# Design review: a nanobody against a TusE/DsrC/DsvC family sulfur relay protein

This site on a TusE/DsrC/DsvC family sulfur relay protein poses a problem of mixed chemistry. A binder has to cover nonpolar side chains spread over helices, a strand and a loop, while accommodating the acidic residues and lysines that lie among them. All structures and outcomes here are computed predictions, with no experimental confirmation.

Target sequence: MPTTTIAGRDIEVNDEGFLTDPAQWDEALGTELATLIGVEMTERHWEVVRFLRRDHAARGETPTLRRVSSEGGFPTKELFDLFPKKPAKKMSYVAGLPKPKGCV

Starting nanobody: QGQLVESGGGLVQPGGSLRLSCADAGDTSNYVEEAWYRQAPGKERELVARIIPGDRLDYADFVKGRFTISRDNAKSTLYLQMNSLKPEDTAMYYCARVTMPKDTFLVHEYWGQGTRVTVSA

Predicted starting complex, target first:
């Protein structure tokens, strides 16, 4: 498995740079991942990330954009405001989770 | 592949100034972070200043307005203007760059060999 160094930590990533071991993640790493992709984290960003991690822990899959909106209570427009352009990829990346299935 | 070459270090008296330069001999501009770090003998390497996405600047607390990070995109050169230098600023100074290619979140770190700064009477 490829590894990379982020914030002084050796992190396992796949060929697209997503973390492959959700257990390596903590909020300090999440902040650095957000910095790398130009996202300035706010409390609302953290609410989304925490939903993603709780949902993944319960269901074994990274939630889709639609599921984050419908089950997490975050309007789709708001998700695009928080994570511009590619919200499904960006929020999964910051949350240290695999890319959602069907997301390209 | 960026190869980073630092220059501008030297011996200076307390209160003096130096300007460090970091030239990128590579060809890519997919950087997401450009930074200066320093390491004094017996100490861990520590962040001095960095430019991050959105052209936001992040300075270590010990800088306290004495240093300014900047870049010249036309020359692919990163600078650290160091004013009001103190003996505790004595260290090897390193330039670092992080790249992230389009369409991936893969990152690569590149480091220079360092330039020595000595602040003493």
């Amino acid at each position: 498995m490829p590894t990379t160094t982020i914030a002084g930590r050796d992190i396992e990533v796949n060929d697209e740079g997503f973390l492959t071991d959700p257990a390596q993640w903590d909020e300090a790493l999440g902040t650095e991942l957000a910095t790398l992709i130009g996202v300035e984290m706010t409390e609302r960003h953290w609410e989304v990330v925490r939903f993603l991690r709780r949902d993944h822990a319960a269901r074994g899959e990274t939630p889709t954009l639609r599921r984050v909106s419908s089950e997490g209570g975050f309007p789709t427009k708001e998700l695009f405001d928080l994570f511009p352009k590619k919200p499904a990829k960006k929020m999964s990346y910051v949350a240290g989770l695999p890319k959602p299935k069907g997301c390209v | 592949q960026g190869q980073l070459v630092e220059s501008g270090g030297g011996l200076v008296q307390p209160g003096g100034s130096l300007r460090l330069s970091c030239a990128d001999a590579g060809d890519t501009s997919n950087y997401v972070e450009e930074a200066w770090y320093r390491q004094a003998p017996g100490k861990e390497r520590e962040l001095v200043a960095r430019i991050i996405p959105g052209d936001r600047l992040d300075y270590a607390d010990f800088v306290k307005g004495r240093f300014t990070i900047s870049r010249d995109n036309a020359k692919s050169t990163l600078y650290l203007q160091m004013n009001s230098l103190k003996p505790e600023d004595t260290a090897m100074y390193y330039c670092a760059r992080v790249t992230m290619p389009k369409d991936t979140f893969l990152v690569h770190e590149y480091w220079g060999q360092g330039t020595r700064v000595t602040v003493s009477a």

Numbering is sequential along each chain and follows no antibody scheme. In the starting model, the binder's CDR2 residues Arg50 and Arg56 form salt bridges with target Glu32 and Glu40. In CDR3, Met100 rests against target Leu36 and Ile37, and Asp103 pairs with target Lys86. Binder Phe105 lies among target Gly17, Phe18, Ile37, Lys89 and Tyr93, its backbone hydrogen-bonded to that of target Glu16.

Every mutation is in the binder. Each step is made on the current lead, the best design so far, and compared with it.

## The helix around target Leu36

Step 1 changes Glu33 to Leu and Val98 to Ile, and the result ranks better than the start. Glu33 only grazes target Leu36, while Leu33 lightly meets both Thr35 and Leu36. Ile98 turns a marginal contact with Leu36 into close packing, and binder Pro53 gains contact with target Thr35. A more nonpolar cover for the leucine plausibly helps, though neither mutation is tested alone. Both pass into the current lead.

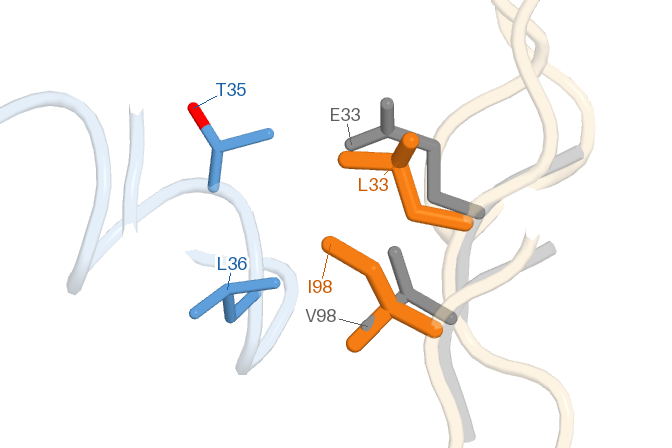
Glu33 to Leu and Val98 to Ile beside target Thr35 and Leu36, with old side chains in gray, new ones in orange and target residues in blue. Here and below, any dashes link polar atoms that lie close in one sampled model; the description keeps to bonds found in a majority of the models.

## The salt bridges and the acidic loop

Step 2 combines Arg50 to Lys, Arg56 to Lys, Leu106 to Thr and Val107 to Ile, and is predicted to bind far worse. In the lead, the arginines pair with target glutamates, Leu106 meets target Glu16 and Gly17, and Val107 meets target Thr4 and Ile6. The variant cannot be placed reliably, so the cause is unclear, but preserving charge is not enough in this combination.

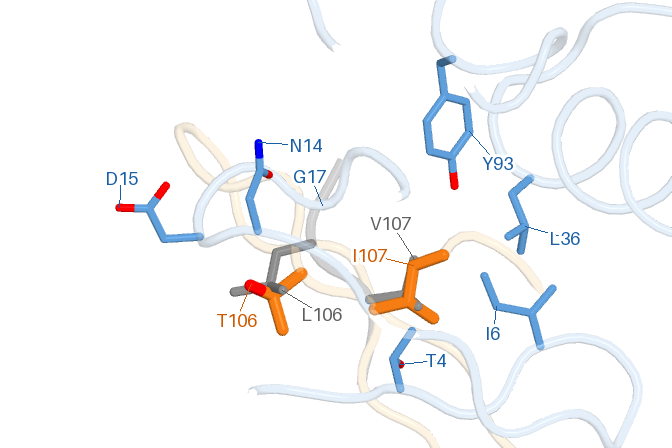
Val107 to Ile and Leu106 to Thr, overlaid on the lead's pose near target Thr4, Ile6, Asp15 and Gly17.

In step 3, Met100 to Asp, Lys102 to Val, Phe105 to Leu and Glu109 to Ile are expected to reduce affinity sharply. No dependable binding geometry emerges. Lys102 and Glu109 make little or no contact in the lead, so the likelier costs are a carboxylate beside target Leu36 and Ile37 and the loss of the Phe105 ring.

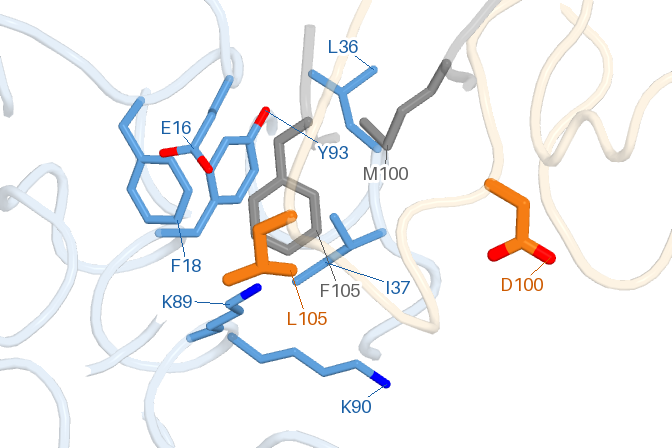
Phe105 to Leu and Met100 to Asp, with target Phe18, Leu36, Ile37 and Tyr93.

Step 4 introduces Leu33 to Phe, Met100 to Val, Thr104 to Leu and Glu109 to Asp, giving a much poorer predicted binder. Valine may fall short of target Leu36 and Ile37, and leucine may suit target Glu16 less well than the polar Thr104 does. The variant's position is too uncertain to confirm either idea, and the step 1 design remains the current lead.

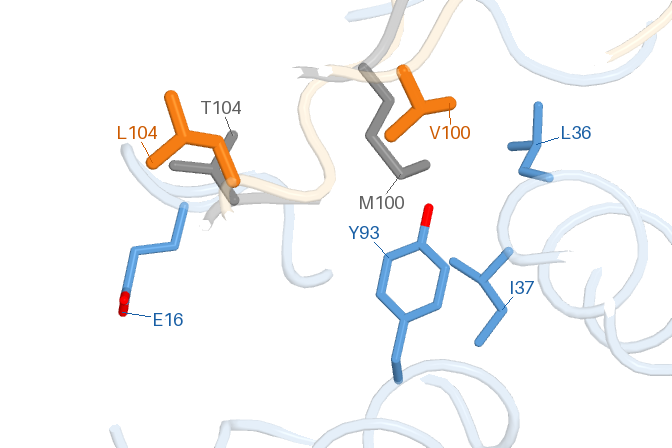
Met100 to Val and Thr104 to Leu near target Glu16, Leu36, Ile37 and Tyr93.

## The target's N-terminal strand and nearby helix

Step 5 makes Val32 to Ile, Pro101 to Ala, Val107 to Leu and Glu109 to His, a set expected to enhance affinity. Where Glu109 hardly reaches target Thr5, His109 lies against it and hydrogen-bonds to its backbone and to target Thr4. Ile32 firms up a faint contact with target Leu36, although binder Ile98 and Met100 lose their packing there. Leu107 keeps the valine's contact with target Ile6 but gives up those with Thr4, and position 101 stays out of contact. Binder Leu106 also gains packing against target Asp15 and Glu16.

The new hydrogen bonds and the longer side chain at binder position 32 are plausible sources of the gain. All four mutations are carried forward.

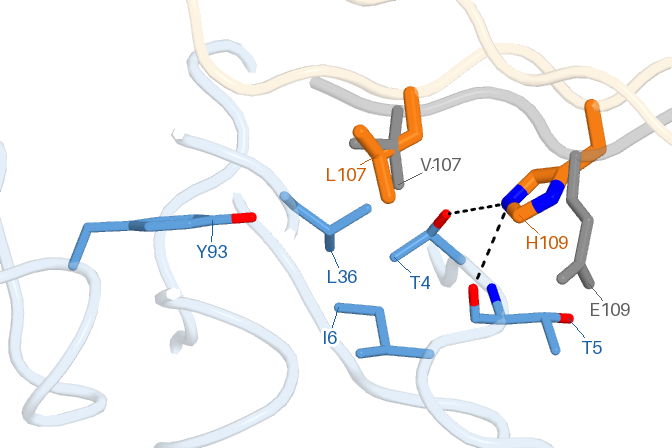
Val107 to Leu and Glu109 to His alongside target Thr4, Thr5 and Ile6.

Step 6, with Ile32 to Tyr, Arg56 to Phe, Asp103 to Trp and Leu107 to Met, ranks far worse. It alters the side chains that meet target Leu36, Glu40, Lys86 and Ile6, respectively, and leaves the pose unresolved. Phenylalanine cannot keep the salt bridge to Glu40, and the added aromatic bulk may crowd the interface.

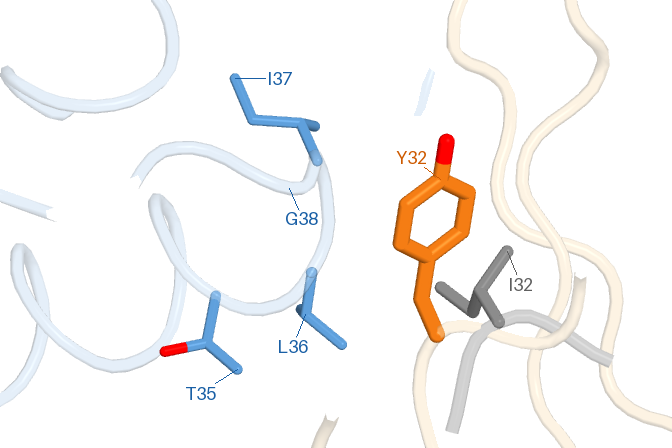
Ile32 to Tyr beside target Thr35, Leu36, Ile37 and Gly38.

## The periphery of the binding face

Step 7 brings Ser29 to Ile, Asn30 to Asp, Asp58 to Glu and His108 to Thr, which together are predicted to be beneficial. None of these positions holds a consistent target contact before or after. Binder Met100 regains its packing against target Leu36, which could reflect a shift in the loops, but direct contacts do not explain the result. This design becomes the current lead.

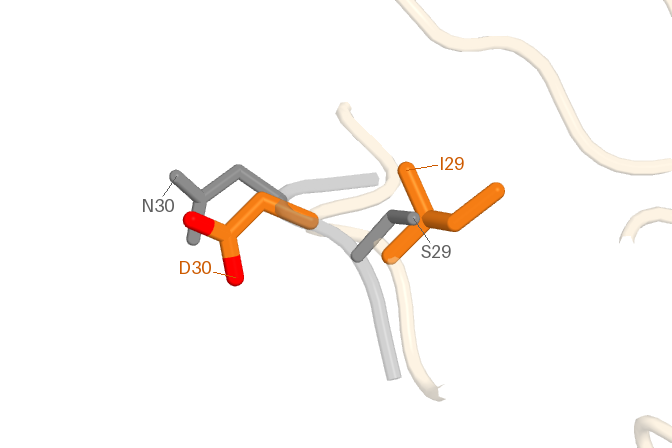
Ser29 to Ile and Asn30 to Asp, with no target residue near enough to draw.

## The nonpolar center and its charged rim

In step 8, Leu33 to Asp, Thr99 to Ser, Met100 to Arg and Asp103 to Gly are predicted to be strongly deleterious. Asp33 puts a negative charge close to target Glu32, which probably repels it. Arg100 hydrogen-bonds to the backbone of target Leu36 but loses the methionine's packing against Leu36 and Ile37, apparently a poor exchange. Gly103 drops a faint contact with target Lys86, and position 99 stays uninvolved.

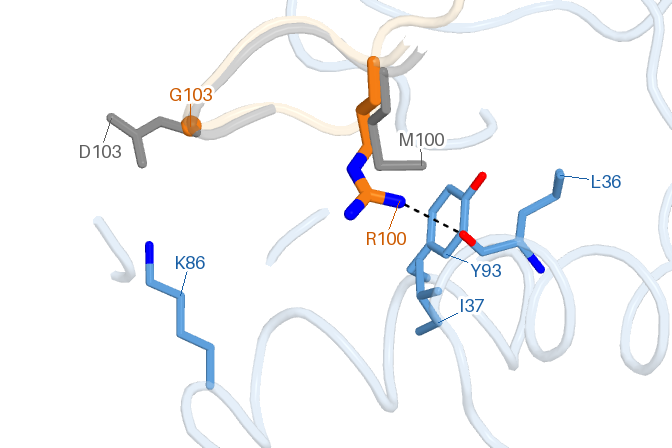
Met100 to Arg and Asp103 to Gly, with target Leu36, Ile37, Lys86 and Tyr93.

Step 9 changes Arg50 to Ile, Arg56 to Ile, Phe105 to Tyr and Leu106 to Phe, and is predicted to bind much worse. The isoleucines cannot form the lead's salt bridges, and the larger CDR3 side chains may fit poorly around target Gly17 and Phe18. There is no trustworthy pose to help separate these effects.

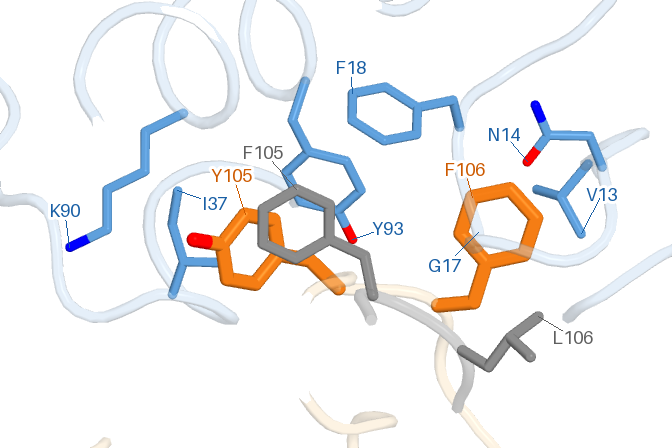
Phe105 to Tyr and Leu106 to Phe, superimposed on the lead's pose near target Asn14, Gly17, Phe18 and Tyr93.

Step 10 pairs Arg50 to Lys with Asp103 to Trp and ranks far worse. Lys50 keeps the salt bridge to target Glu32, while position 103 trades a glancing contact with target Lys86 for one with Lys89. These small contact changes do not account for so large a drop, though losing an acid near the lysines may contribute.

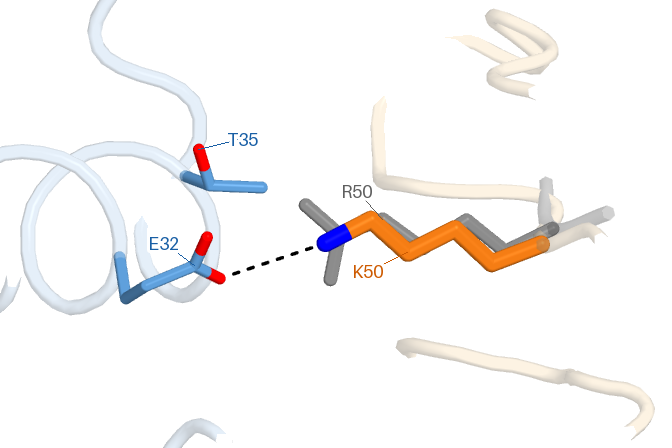
Arg50 to Lys next to target Glu32 and Thr35.

## CDR3 along the strand and acidic loop

Step 11 applies Ile32 to Pro, Phe105 to Met, Leu107 to Asp and His109 to Gln, and yields a far poorer predicted binder. Its placement on the target is uncertain. Possible costs include losing the central aromatic ring, putting a charge where leucine meets target Ile6, and constraining CDR1 with proline beside target Leu36.

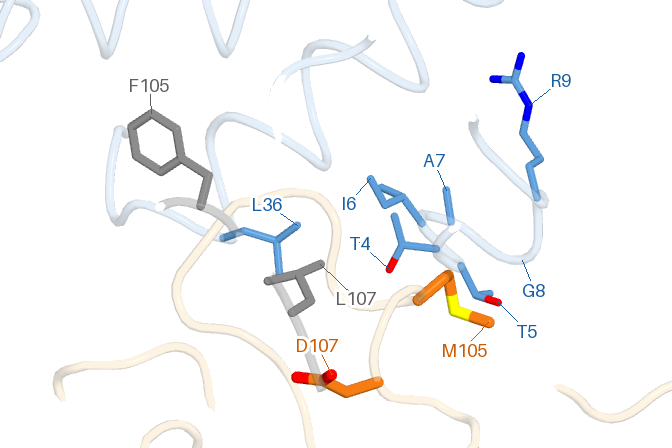
Phe105 to Met and Leu107 to Asp, laid over the lead's pose with target Thr4, Ile6, Arg9 and Leu36.

Step 12 makes Ile32 to Val, Asp103 to Gly, Thr104 to Gln and Leu106 to His, and ranks worse. Val32 only brushes target Leu36. His106 makes a backbone hydrogen bond with target Glu16 but lacks the leucine's packing along Asp15, Glu16 and Gly17. Gln104 still lies against Glu16 and position 103 remains marginal, so reduced packing at binder positions 32 and 106 is the likeliest explanation.

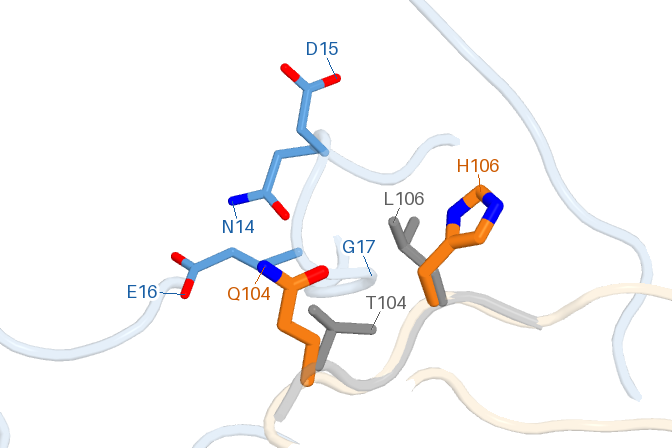
Leu106 to His and Thr104 to Gln at target Asn14, Asp15, Glu16 and Gly17.

## The helix end and the strand edge

In step 13, Leu33 to Met, Pro53 to Arg, Arg56 to His and Leu107 to Gln are expected to reduce affinity greatly. Arg53 loses the proline's contact with target Thr35, but hydrogen-bonds to the Leu36 backbone and lies against Ile37 and Gly38. His56 has no salt bridge to target Glu40, Met33 falls out of contact, and Gln107 replaces packing against target Ile6 with scattered light contacts. The losses appear to outweigh whatever Arg53 adds.

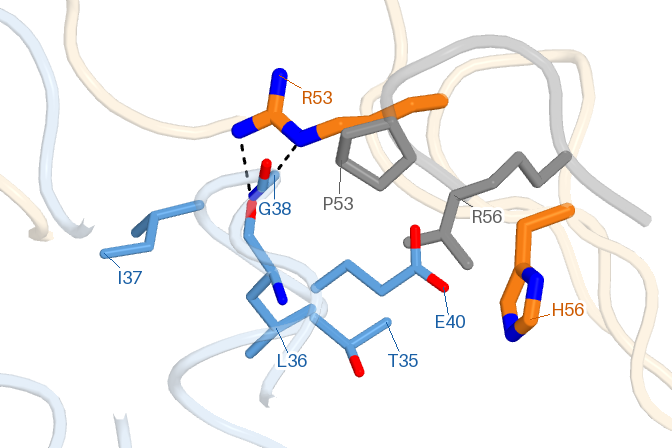
Pro53 to Arg and Arg56 to His near target Thr35, Leu36, Gly38 and Glu40.

Step 14, Leu33 to Trp with Leu107 to Gln, is predicted to be highly deleterious. The complex has no well-defined arrangement. Tryptophan may be too large where leucine skims target Glu32 and Leu36, and glutamine is probably a poor partner for target Ile6, as step 13 also suggests.

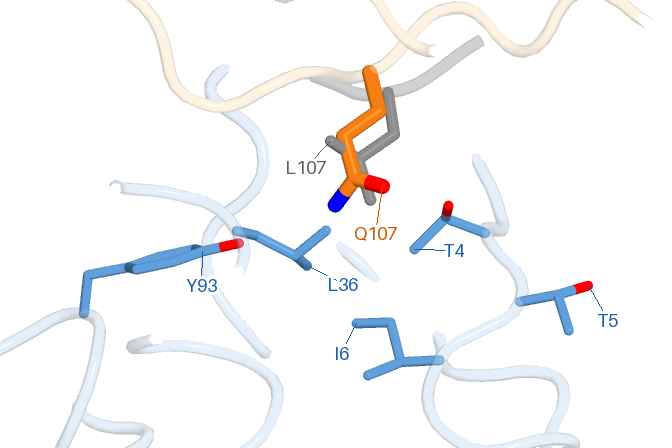
Leu107 to Gln among target Thr4, Thr5, Ile6, Leu36 and Tyr93.

Step 15 combines Arg50 to Ser, Pro53 to Leu, Thr104 to Tyr and His109 to Asn, and ranks much worse. All four positions contact the target in the lead, but the variant's contacts cannot be assigned reliably. Serine cannot form the salt bridge to target Glu32, and asparagine may not reproduce the histidine's fit against target Thr5.

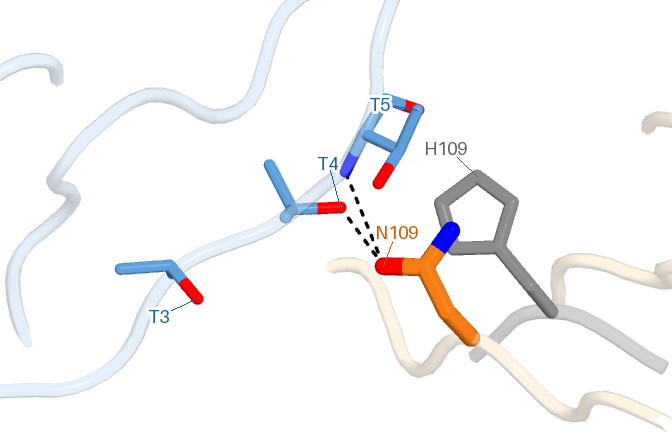
His109 to Asn beside target Thr3, Thr4 and Thr5.

## The CDR3 tip and the helical face

Step 16 introduces Ile32 to His, Asp103 to Ile, Phe105 to Leu and Leu106 to Phe, and is predicted to bind far worse. No credible pose is found. An aromatic ring one position along may be no substitute for Phe105 beside target Phe18 and Tyr93, and histidine offers target Leu36 a more polar partner than isoleucine does.

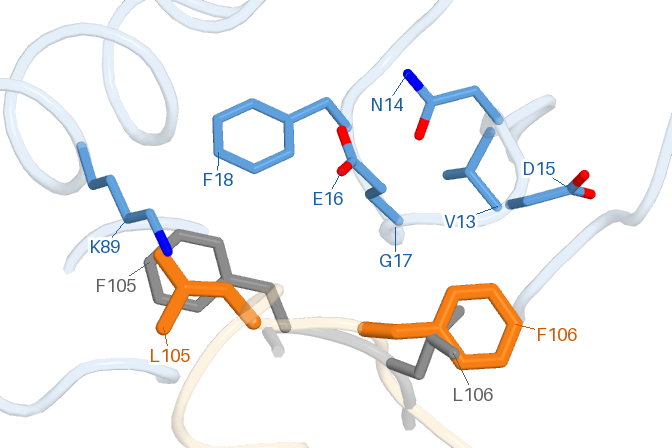
Phe105 to Leu and Leu106 to Phe near target Asp15, Glu16, Gly17, Phe18 and Lys89.

In step 17, Pro53 to Tyr, Asp103 to Trp, Leu106 to Arg and Leu107 to Ser make a much poorer predicted binder. Tyr53 covers target Leu36, Ile37 and Gly38, and hydrogen bonds involving backbone atoms appear at target Leu36, Lys89 and Glu16. However, the leucines' packing against the acidic loop and target Ile6 disappears, and binder Phe105 loses target Gly17. The added hydrogen bonds seem not to compensate.

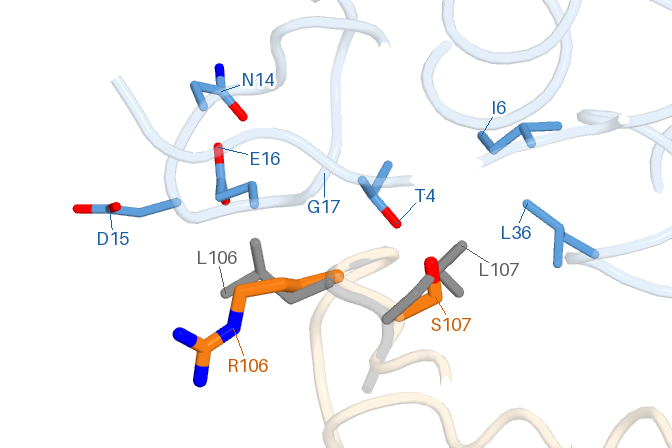
Leu106 to Arg and Leu107 to Ser, with target Thr4, Ile6, Asp15, Glu16 and Gly17.

Step 18 changes Leu33 to Asp, Met100 to Arg, Asp103 to Gly and His109 to Leu, and ranks far worse. As in step 8, Asp33 approaches the like charge of target Glu32, Arg100 exchanges nonpolar packing for a hydrogen bond, and Gly103 makes no steady contact. Leu109 still rests against target Thr5 but lacks the histidine's hydrogen bond, and binder Ile32 loses its packing against target Leu36. Repulsion and weaker nonpolar cover are again likely causes.

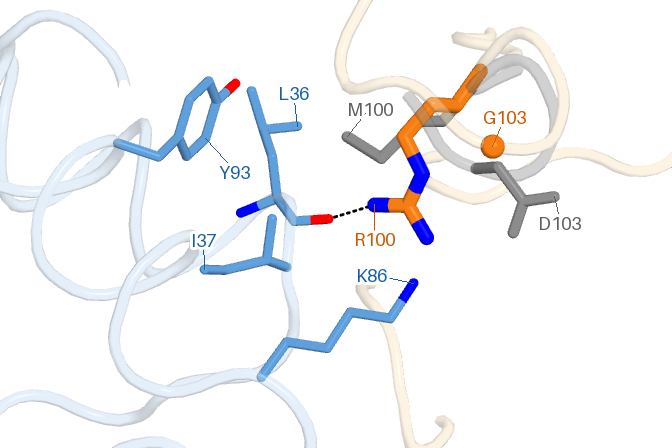
Met100 to Arg and Asp103 to Gly near target Leu36, Ile37 and Lys86.

## The interface as a whole

The best design is the lead from step 7, which carries the mutations of steps 1, 5 and 7. It ranks far better than the start, and its interface is predicted with confidence.

Final sequence: QGQLVESGGGLVQPGGSLRLSCADAGDTIDYILEAWYRQAPGKERELVARIIPGDRLEYADFVKGRFTISRDNAKSTLYLQMNSLKPEDTAMYYCARITMAKDTFLLTHYWGQGTRVTVSA

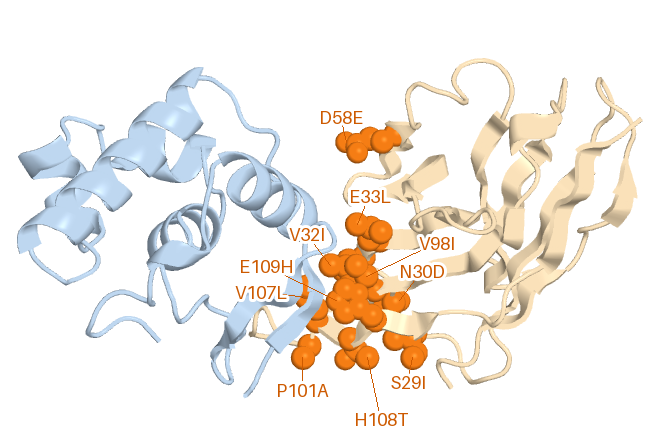
The final complex, with the target in pale blue, the binder in pale orange and side chains that differ from the start as orange spheres.

Because mutations always come in groups, the preferences at single positions are inferences. The predictions favor a nonpolar center: binder Phe105 among target Phe18, Ile37 and Tyr93, Met100 across target Leu36 and Ile37, and Ile32 against Leu36. They also favor Leu106 along the target's acidic loop, Thr104 beside target Glu16, and a branched aliphatic residue such as Leu107 against target Ile6.

At the rim, the favored design pairs Arg50 and Arg56 with target Glu32 and Glu40, and sets Ile52 and Pro53 against target Thr35. At the strand, binder His109 supplies both packing and a hydrogen bond to the backbone of target Thr5.

The predictions disfavor designs with an acid or a large aromatic at binder position 33, a charge at 100, a polar side chain at 106 or 107, or a replacement for Phe105 or either of those arginines. Every design that replaces Asp103 also ranks worse, despite that residue's faint contact in the final lead. On this surface, the predictions favor adding hydrogen bonds where the nonpolar packing can be kept.